Stepwise edits to a nanobody against a Streptomyces bulb-type lectin domain

The starting design is a nanobody (VHH) modelled against a bulb-type lectin domain-containing protein from an unclassified Streptomyces, whose sequence here may represent a single domain. All structures and binding effects are computational estimates, and only experiments could confirm them.

Target sequence: MLGVGEYLTSPSGRNTLIMQTDGNLVAYVPGRPVWASGTNIAGTVLWMQNDGNLVLVAPGNRPIWATGTSGSGAYLQMQNDANVVVYRNGVPRWASNTAGR

Starting nanobody: EVQLVESGGGVVQPGGSLRLSCAASGSVDILLYMAWYRQAPGKQRELVALITSEGLTESADSVKGRFTISRVNAKDTVYLQMNSLRPEDTALYYCYMFGIDYGLAVDYWGQGTLVTVSS

Computed backbone of the complex, before any changes:
């Protein structure tokens, strides 16, 4: 779970995925954003659910965005190449498609 | 609010050295990294070097082995040591800070310091 205002960094520290207070989930490279969920409900948090779905949940337990991924053991990675990826068993299941940005 | 003030720019011969400084006034809730960018006339601004709050560093391939970024945590001061300078290093050098205030990404730019490498 990534709570309000919490973030992940890529292993080098250059790229950042932020669950912002305005409800937007945004990936940044040095100097600029490269991807956003486009969500805008304050208090929204991010869950990597046990069923393999990556979901943005607004206050009141209301899902407002999801990857639609499935399969237990899925995990989210903010990568050095600027891609945001949901993996399962080392295989990408969803990506922001921002590699090389 | 943060203000970034660069210093240390000037004119130097090829092969020479300069040390740029960037002083921050103010702070962010969470500092993620500070960096140096440069912009030569007619070119796009490019990342030169970056140092994270945890001390990890990264440099552009064009300056690796010649430029070193470092940081003094007590003053939020960042340095760029530039050695073996070449004419293509001529540019306006900008200090940059990236962080989080009130759970939102924030960034700040300095006004820049000019480095000219010429014979």
């Amino acid at each position: 779970m990534l709570g309000v205002g919490e973030y992940l960094t890529s292993p080098s520290g250059r790229n950042t995925l932020i669950m912002q207070t305005d409800g937007n989930l945004v990936a940044y490279v040095p100097g600029r954003p490269v991807w956003a969920s486009g969500t805008n409900i304050a208090g929204t948090v991010l869950w990597m659910q046990n069923d393999g779905n990556l979901v943005l949940v607004a206050p009141g337990n209301r899902p407002i965005w999801a990857t639609g991924t499935s399969g237990s053991g899925a995990y989210l990675q903010m990568q050095n190449d600027a891609n945001v990826v949901v993996y399962r068993n080392g295989v990408p299941r969803w990506a922001s498609n921002t590699a090389g940005r | 609010e943060v203000q970034l003030v660069e210093s240390g720019g000037g004119v130097v011969q090829p092969g020479g050295s300069l040390r740029l400084s960037c002083a921050a006034s103010g702070s962010v809730d969470i500092l993620l990294y500070m960096a140096w960018y440069r912009q030569a006339p007619g070119k796009q601004r490019e990342l030169v070097a970056l140092i994270t709050s945890e001390g990890l560093t990264e440099s552009a391939d064009s300056v690796k082995g010649r430029f070193t970024i470092s940081r003094v945590n007590a003053k939020d001061t960042v340095y760029l040591q530039m050695n073996s300078l070449r004419p293509e290093d001529t540019a306006l050098y900008y200090c940059y800070m990236f962080g989080i205030d009130y759970g939102l990404a924030v960034d700040y730019w300095g006004q820049g310091t000019l480095v000219t490498v010429s014979s």

Residues are numbered sequentially along each chain, without an antibody numbering scheme. The nanobody lies across several target strands and their connecting loops. In CDR1, I30 and L32 rest on target Y7, with L32 also reaching T16, while Y33 meets target P30. Framework Y37 and L47 also touch P30, and Y37 hydrogen-bonds to the target backbone at P30 and G31. In CDR2, T52 contacts target G13 and E58 forms a salt bridge with target R14. CDR3 places Y96 against target G31, F98 and A105 against Y28, I100 against Y7 and I18, and L104 against Q20 and D22. The backbones of binder Y102 and G103 hydrogen-bond to target T21.

Each step edits the best design so far, called the reference, and is compared with it. Edited positions always belong to the binder.

Step 1. Three CDR3 edits, Y to K at position 102, L to M at position 104 and A to G at position 105, are predicted to improve binding. K102 keeps the backbone hydrogen bond to target T21, and M104 lies against target Q20 and D22 as leucine did. Position 105 trades its contact with target Y28 for a backbone hydrogen bond to target Q20. Glycine may let the loop settle closer, although no edit can be credited individually. This design becomes the reference.

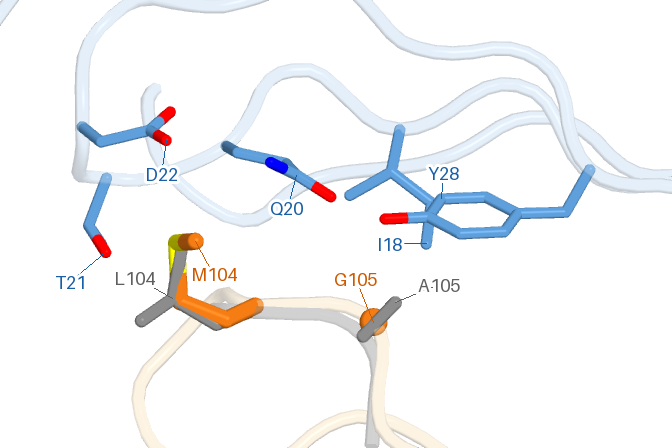
L to M at position 104 and A to G at position 105 beside target Q20, D22 and Y28, with old side chains gray, new ones orange and target residues blue, as in every close-up. These views use one predicted model apiece and draw its polar contacts as dashes; a bond that most other predictions lack is treated as absent in the text.

Step 2. Combining M to L at position 104 with D to E at position 107, both in CDR3, gives a large predicted loss. L104 still contacts target Q20 and D22. Where D107 only grazed target G31, the longer E107 hydrogen-bonds to the backbone of target R32. Binder F98 gains target T16, while binder L47 leaves target P30. These modest shifts do not explain so large a loss, and the reference stands.

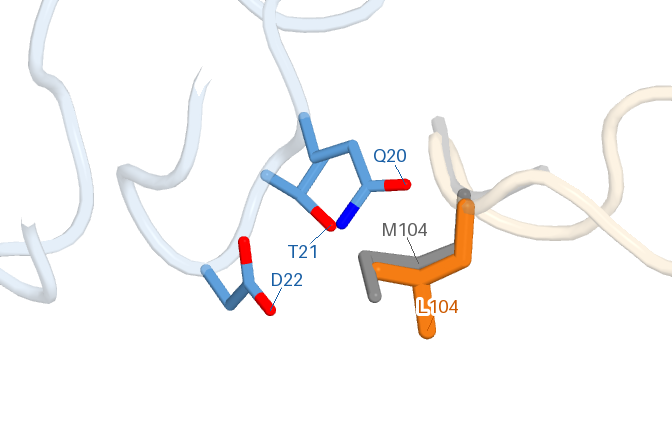
M to L at position 104, with target Q20, T21 and D22.

Step 3. With Y to W at position 33, G to D at position 103 and M to S at position 104, the nanobody is far less likely to bind, by the model. No reliable pose emerges. In the reference, Y33 of CDR1 rests on target P30, G103 pairs backbone to backbone with target T21, and M104 covers target Q20 and D22. Tryptophan could crowd the proline, aspartate could strain the loop or repel D22, and serine offers little packing surface. The edits are dropped.

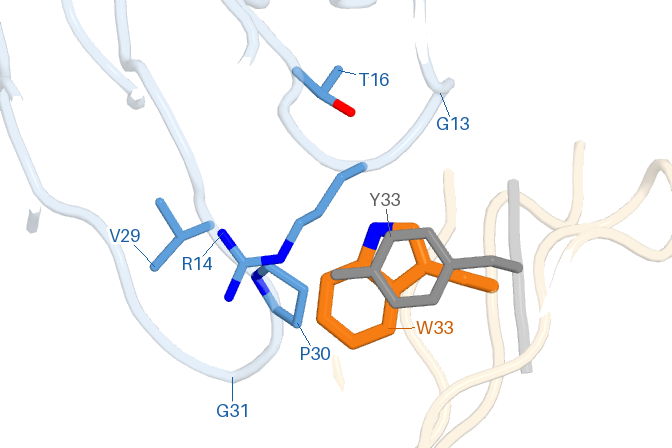
Y to W at position 33, near target R14, V29 and P30.

Step 4. D to E at position 107, on its own, is predicted to impair binding. As in step 2, a glancing contact with target G31 becomes a hydrogen bond to the target R32 backbone, binder F98 gains target T16, and binder L47 loses target P30. The extra hydrogen bond thus brings no net benefit here, and the edit is not kept. The milder loss than in step 2 suggests that flexible methionine suits position 104 better than branched leucine, at least alongside E107.

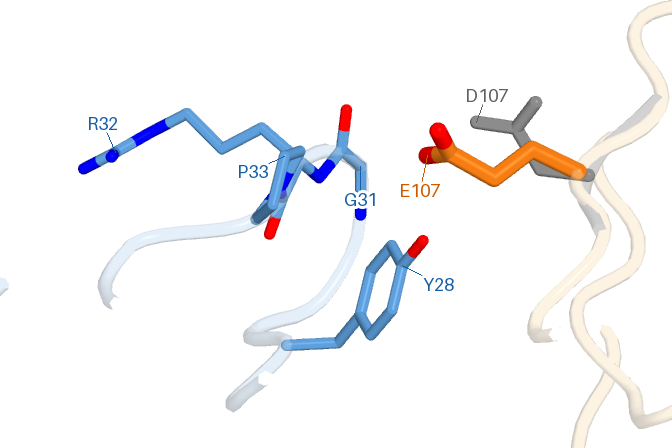
D to E at position 107, with target Y28, G31, R32 and P33.

Step 5. After Y to R at position 96, the modelled interface deteriorates sharply. In the reference, this CDR3 tyrosine lies against target G31 and hydrogen-bonds to its backbone, whereas the arginine variant cannot be placed with confidence. Glycine leaves its backbone exposed, which suits a flat ring with a polar tip. A flexible, charged chain probably cannot reproduce that fit, so Y96 stays.

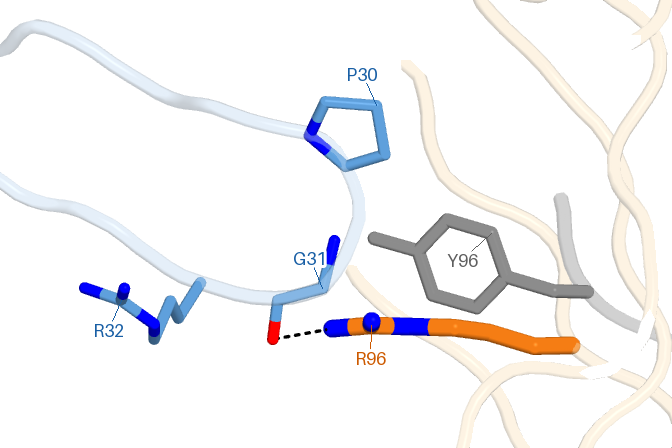
Y to R at position 96, beside target P30, G31 and R32.

Step 6. The CDR3 pair K to L at position 102 and D to E at position 107 is computed to be unfavorable. L102 preserves the hydrogen bond to target T21, as expected for a bond made by the main chain. E107 bonds to the target R32 backbone and also leans on target Y28, and binder F98 again reaches target T16. The contacts offer no clear reason for the loss, and the reference is unchanged.

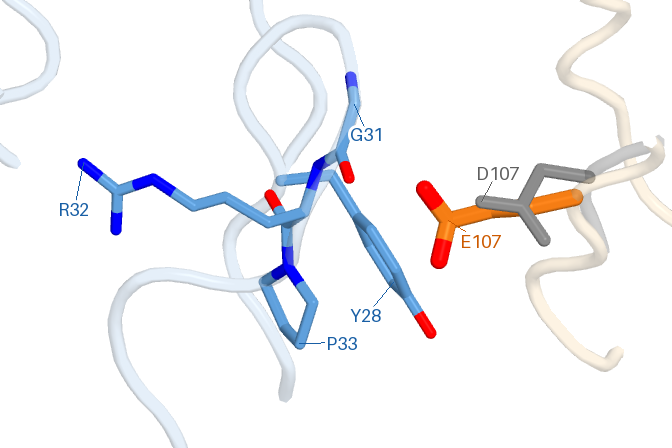
D to E at position 107, alongside target Y28, G31 and R32.

Step 7. Y to F at position 96 yields a predicted loss. The ring still sits on target G31, but without the hydroxyl the hydrogen bond to that backbone disappears, and binder L47 also leaves target P30. Phenylalanine costs less than arginine did, which suggests that both the ring and its hydroxyl contribute. Tyrosine is retained.

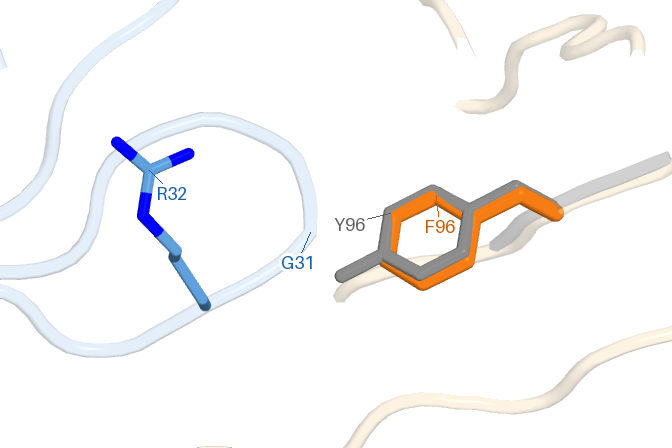
Y to F at position 96, with target G31 and R32.

Step 8. Y to F at position 96 together with G to R at position 103 is predicted to impair binding severely. The model finds no dependable pose to replace the reference contacts with target G31 and T21. Since F96 alone kept a pose, the further damage points to R103. A bulky side chain may prevent the close backbone approach that glycine makes to T21. Neither edit is kept.

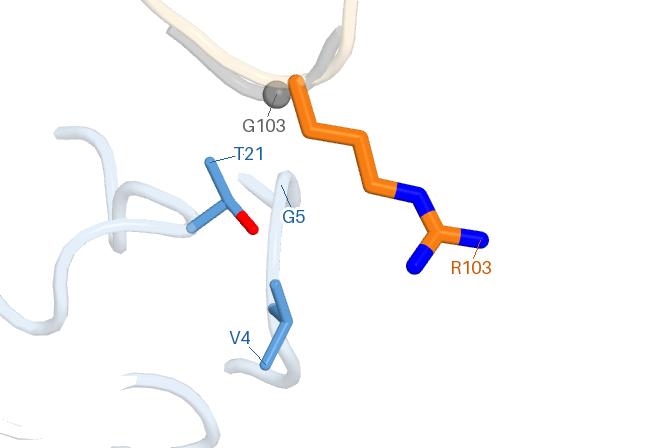
G to R at position 103, near target V4, G5 and T21.

Step 9. Y to N at position 96 and G to H at position 103 are computed to be strongly unfavorable, leaving the pose uncertain. Asparagine can form hydrogen bonds but lacks the reach and ring that tyrosine presents to target G31. Histidine adds bulk where glycine pairs with the target T21 backbone. Either edit could be responsible, and the reference holds.

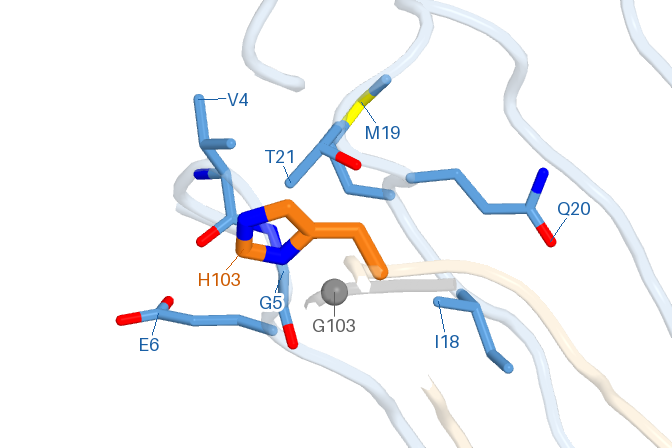
G to H at position 103, laid onto the reference pose near target G5, Q20 and T21.

Step 10. A large predicted loss follows I to R at position 30 in CDR1 and F to V at position 98 in CDR3. The reference sets I30 against target Y7 and F98 against target Y28, but this variant has no reliable placement. Introducing a charge and shrinking a ring may both weaken the nonpolar cover over these tyrosines, though their effects cannot be separated. Both edits are discarded.

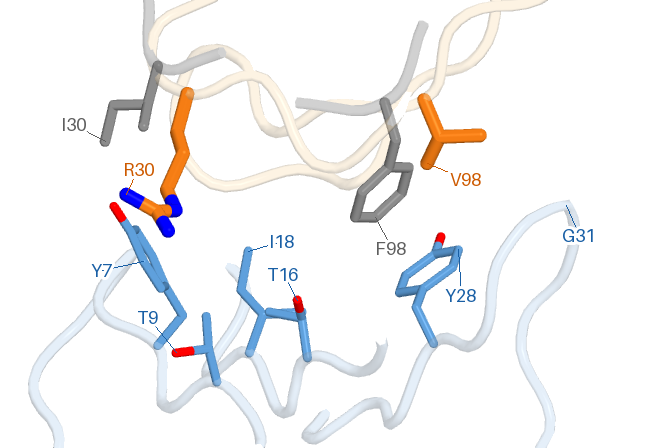
I to R at position 30 and F to V at position 98, with target Y7, T16, I18 and Y28.

Step 11. L to K at position 50, L to F at position 56 and Y to R at position 96 make binding much less likely, by the model, and no convincing pose remains. In the reference CDR2, L50 contacts target R14 and P30, while L56 brushes target P11 and S12. Lysine would put a positive charge near R14. However, R96 alone already caused a large loss, so little can be concluded about the CDR2 edits. None is carried forward.

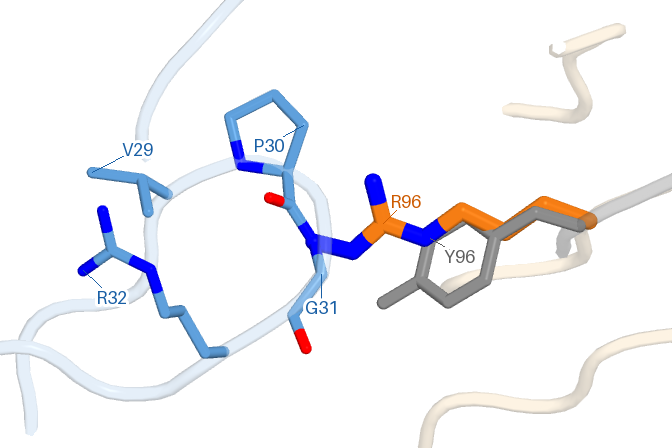
Y to R at position 96, with target V29, P30, G31 and R32.

Step 12. With L to F at position 50, E to Y at position 58 and D to N at position 107, the modelled interface deteriorates greatly and the pose is unresolved. Tyrosine cannot make the salt bridge that E58 forms with target R14, and phenylalanine may be too large for the space L50 fills against target R14 and P30. D107 had only a marginal contact with target G31. The CDR2 edits are therefore plausible but unproven causes, and the reference stands.

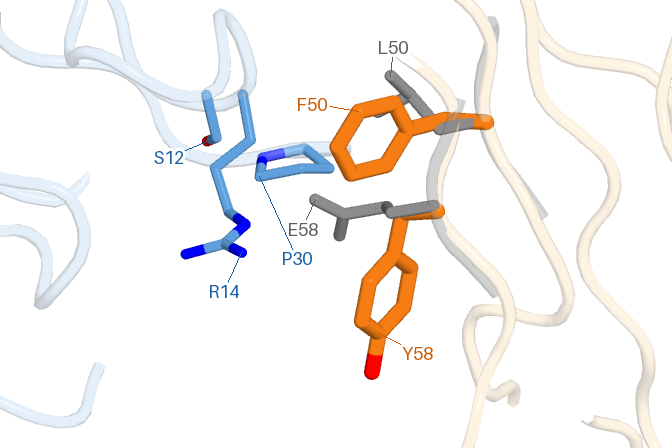
L to F at position 50 and E to Y at position 58, laid onto the reference pose by target S12, R14 and P30.

Step 13. K to H at position 102 with G to N at position 103 is predicted to impair binding heavily. Both reference residues bond to target T21 through their backbones, and the variant yields no trustworthy pose. Position 102 has kept that bond as tyrosine, lysine and leucine, whereas every variant lacking G103 has lost its pose. Suspicion falls on N103, although it is not tested alone. The pair is dropped.

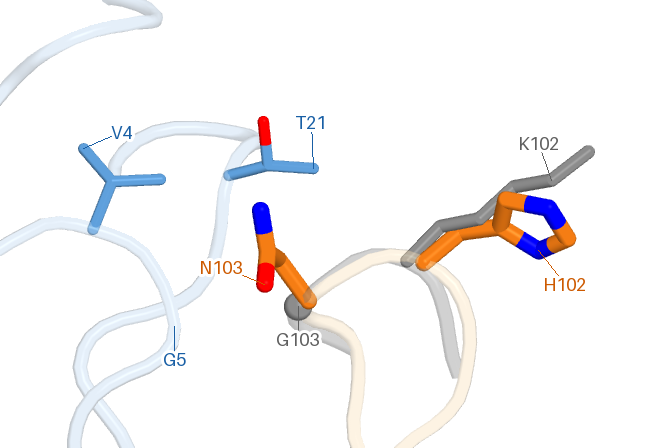
K to H at position 102 and G to N at position 103, near target V4, G5 and T21.

Step 14. Y to I at position 33 produces a predicted gain. Tyrosine rested on target P30, whereas isoleucine lies against target R14. Binder Y96 now reaches target P30, F98 reaches target T16, and the G105 backbone hydrogen-bonds to target Y28. In exchange, binder I30 leaves target Y7, and binder Y37 loses its packing against target P30 and its hydrogen bond to G31. The smaller side chain appears to let the nanobody reseat around the target loop carrying P30. This design becomes the reference.

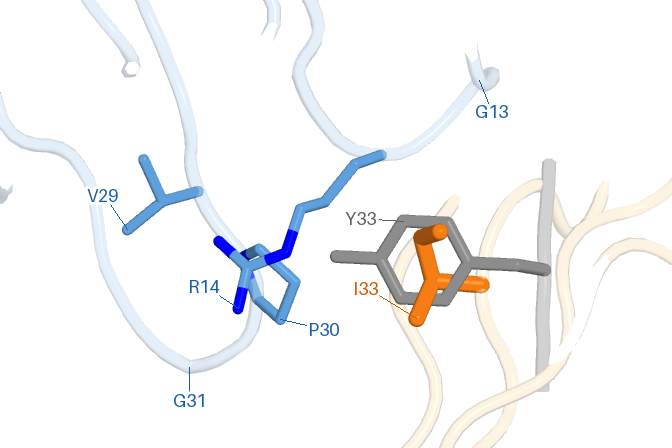
Y to I at position 33, with target G13, R14 and P30.

Step 15. K to L at position 102 and D to E at position 107, now applied with I33 in place, are predicted to improve binding. L102 keeps the backbone bond to target T21. D107 only skimmed target Y28, G31, R32 and P33, while E107 rests on Y28 and hydrogen-bonds to the R32 backbone. The same pair was computed to be unfavorable in step 6, with similar contacts, so its value depends on position 33, perhaps through the reseating in step 14. The two edits are not separated here, and both enter the reference.

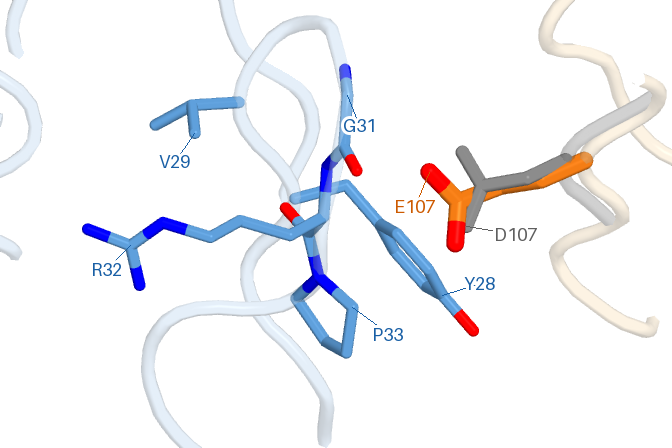
D to E at position 107, among target Y28, G31, R32 and P33.

Step 16. L to N at position 32 in CDR1 and G to Q at position 105 in CDR3 are computed to be highly unfavorable, with no credible pose. In the reference, L32 contacts target Y7 and the G105 backbone bonds to target Q20. Asparagine is a poorer nonpolar partner for the ring, and glutamine may crowd the loop away from Q20. The cause cannot be assigned to either, and both are rejected.

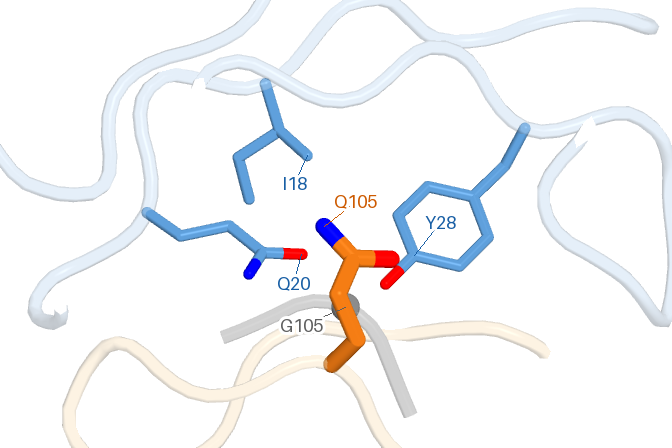
G to Q at position 105, with target I18, Q20 and Y28.

The best design overall is that of step 15, which differs from the start by carrying I33, L102, M104, G105 and E107. Its modelled pose is confident, and it represents a large predicted gain over the starting nanobody.

Final nanobody: EVQLVESGGGVVQPGGSLRLSCAASGSVDILLIMAWYRQAPGKQRELVALITSEGLTESADSVKGRFTISRVNAKDTVYLQMNSLRPEDTALYYCYMFGIDLGMGVEYWGQGTLVTVSS

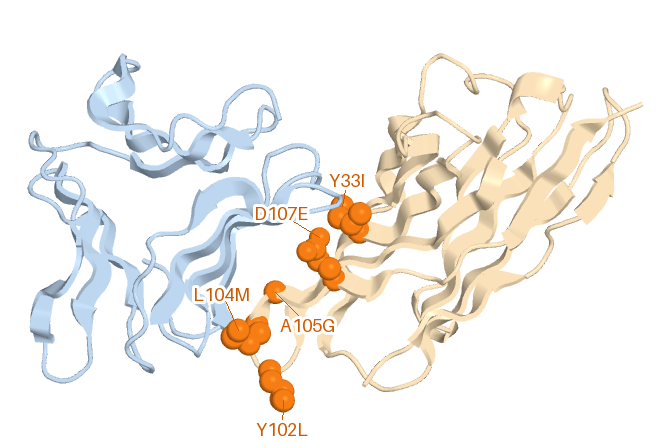
The whole final complex, with the target pale blue, the binder pale orange and side chains that differ from the start as orange spheres.

Against this target, the predictions favor nonpolar side chains over the exposed strands, with binder L32 and I100 on target Y7, I100 also on I18, and F98 on T16 and Y28. The target loop at P30 and G31 is best served by binder Y96, with both ring and hydroxyl, supported by Y37 and L50. Target R14 is met by an acidic residue at binder position 58 and a compact aliphatic one at position 33. Along target Q20 to D22, the favored CDR3 makes backbone hydrogen bonds, with glycine at positions 103 and 105, methionine at 104 and more freedom at 102. Glutamate at position 107 is favored only in the company of I33 and L102.

The predictions argue most directly against replacing Y96 or putting a bulky side chain at position 103. From combined edits alone, they also caution against removing the salt bridge to target R14, adding bulk at binder position 105, or placing smaller or polar residues against target Y7 and Y28.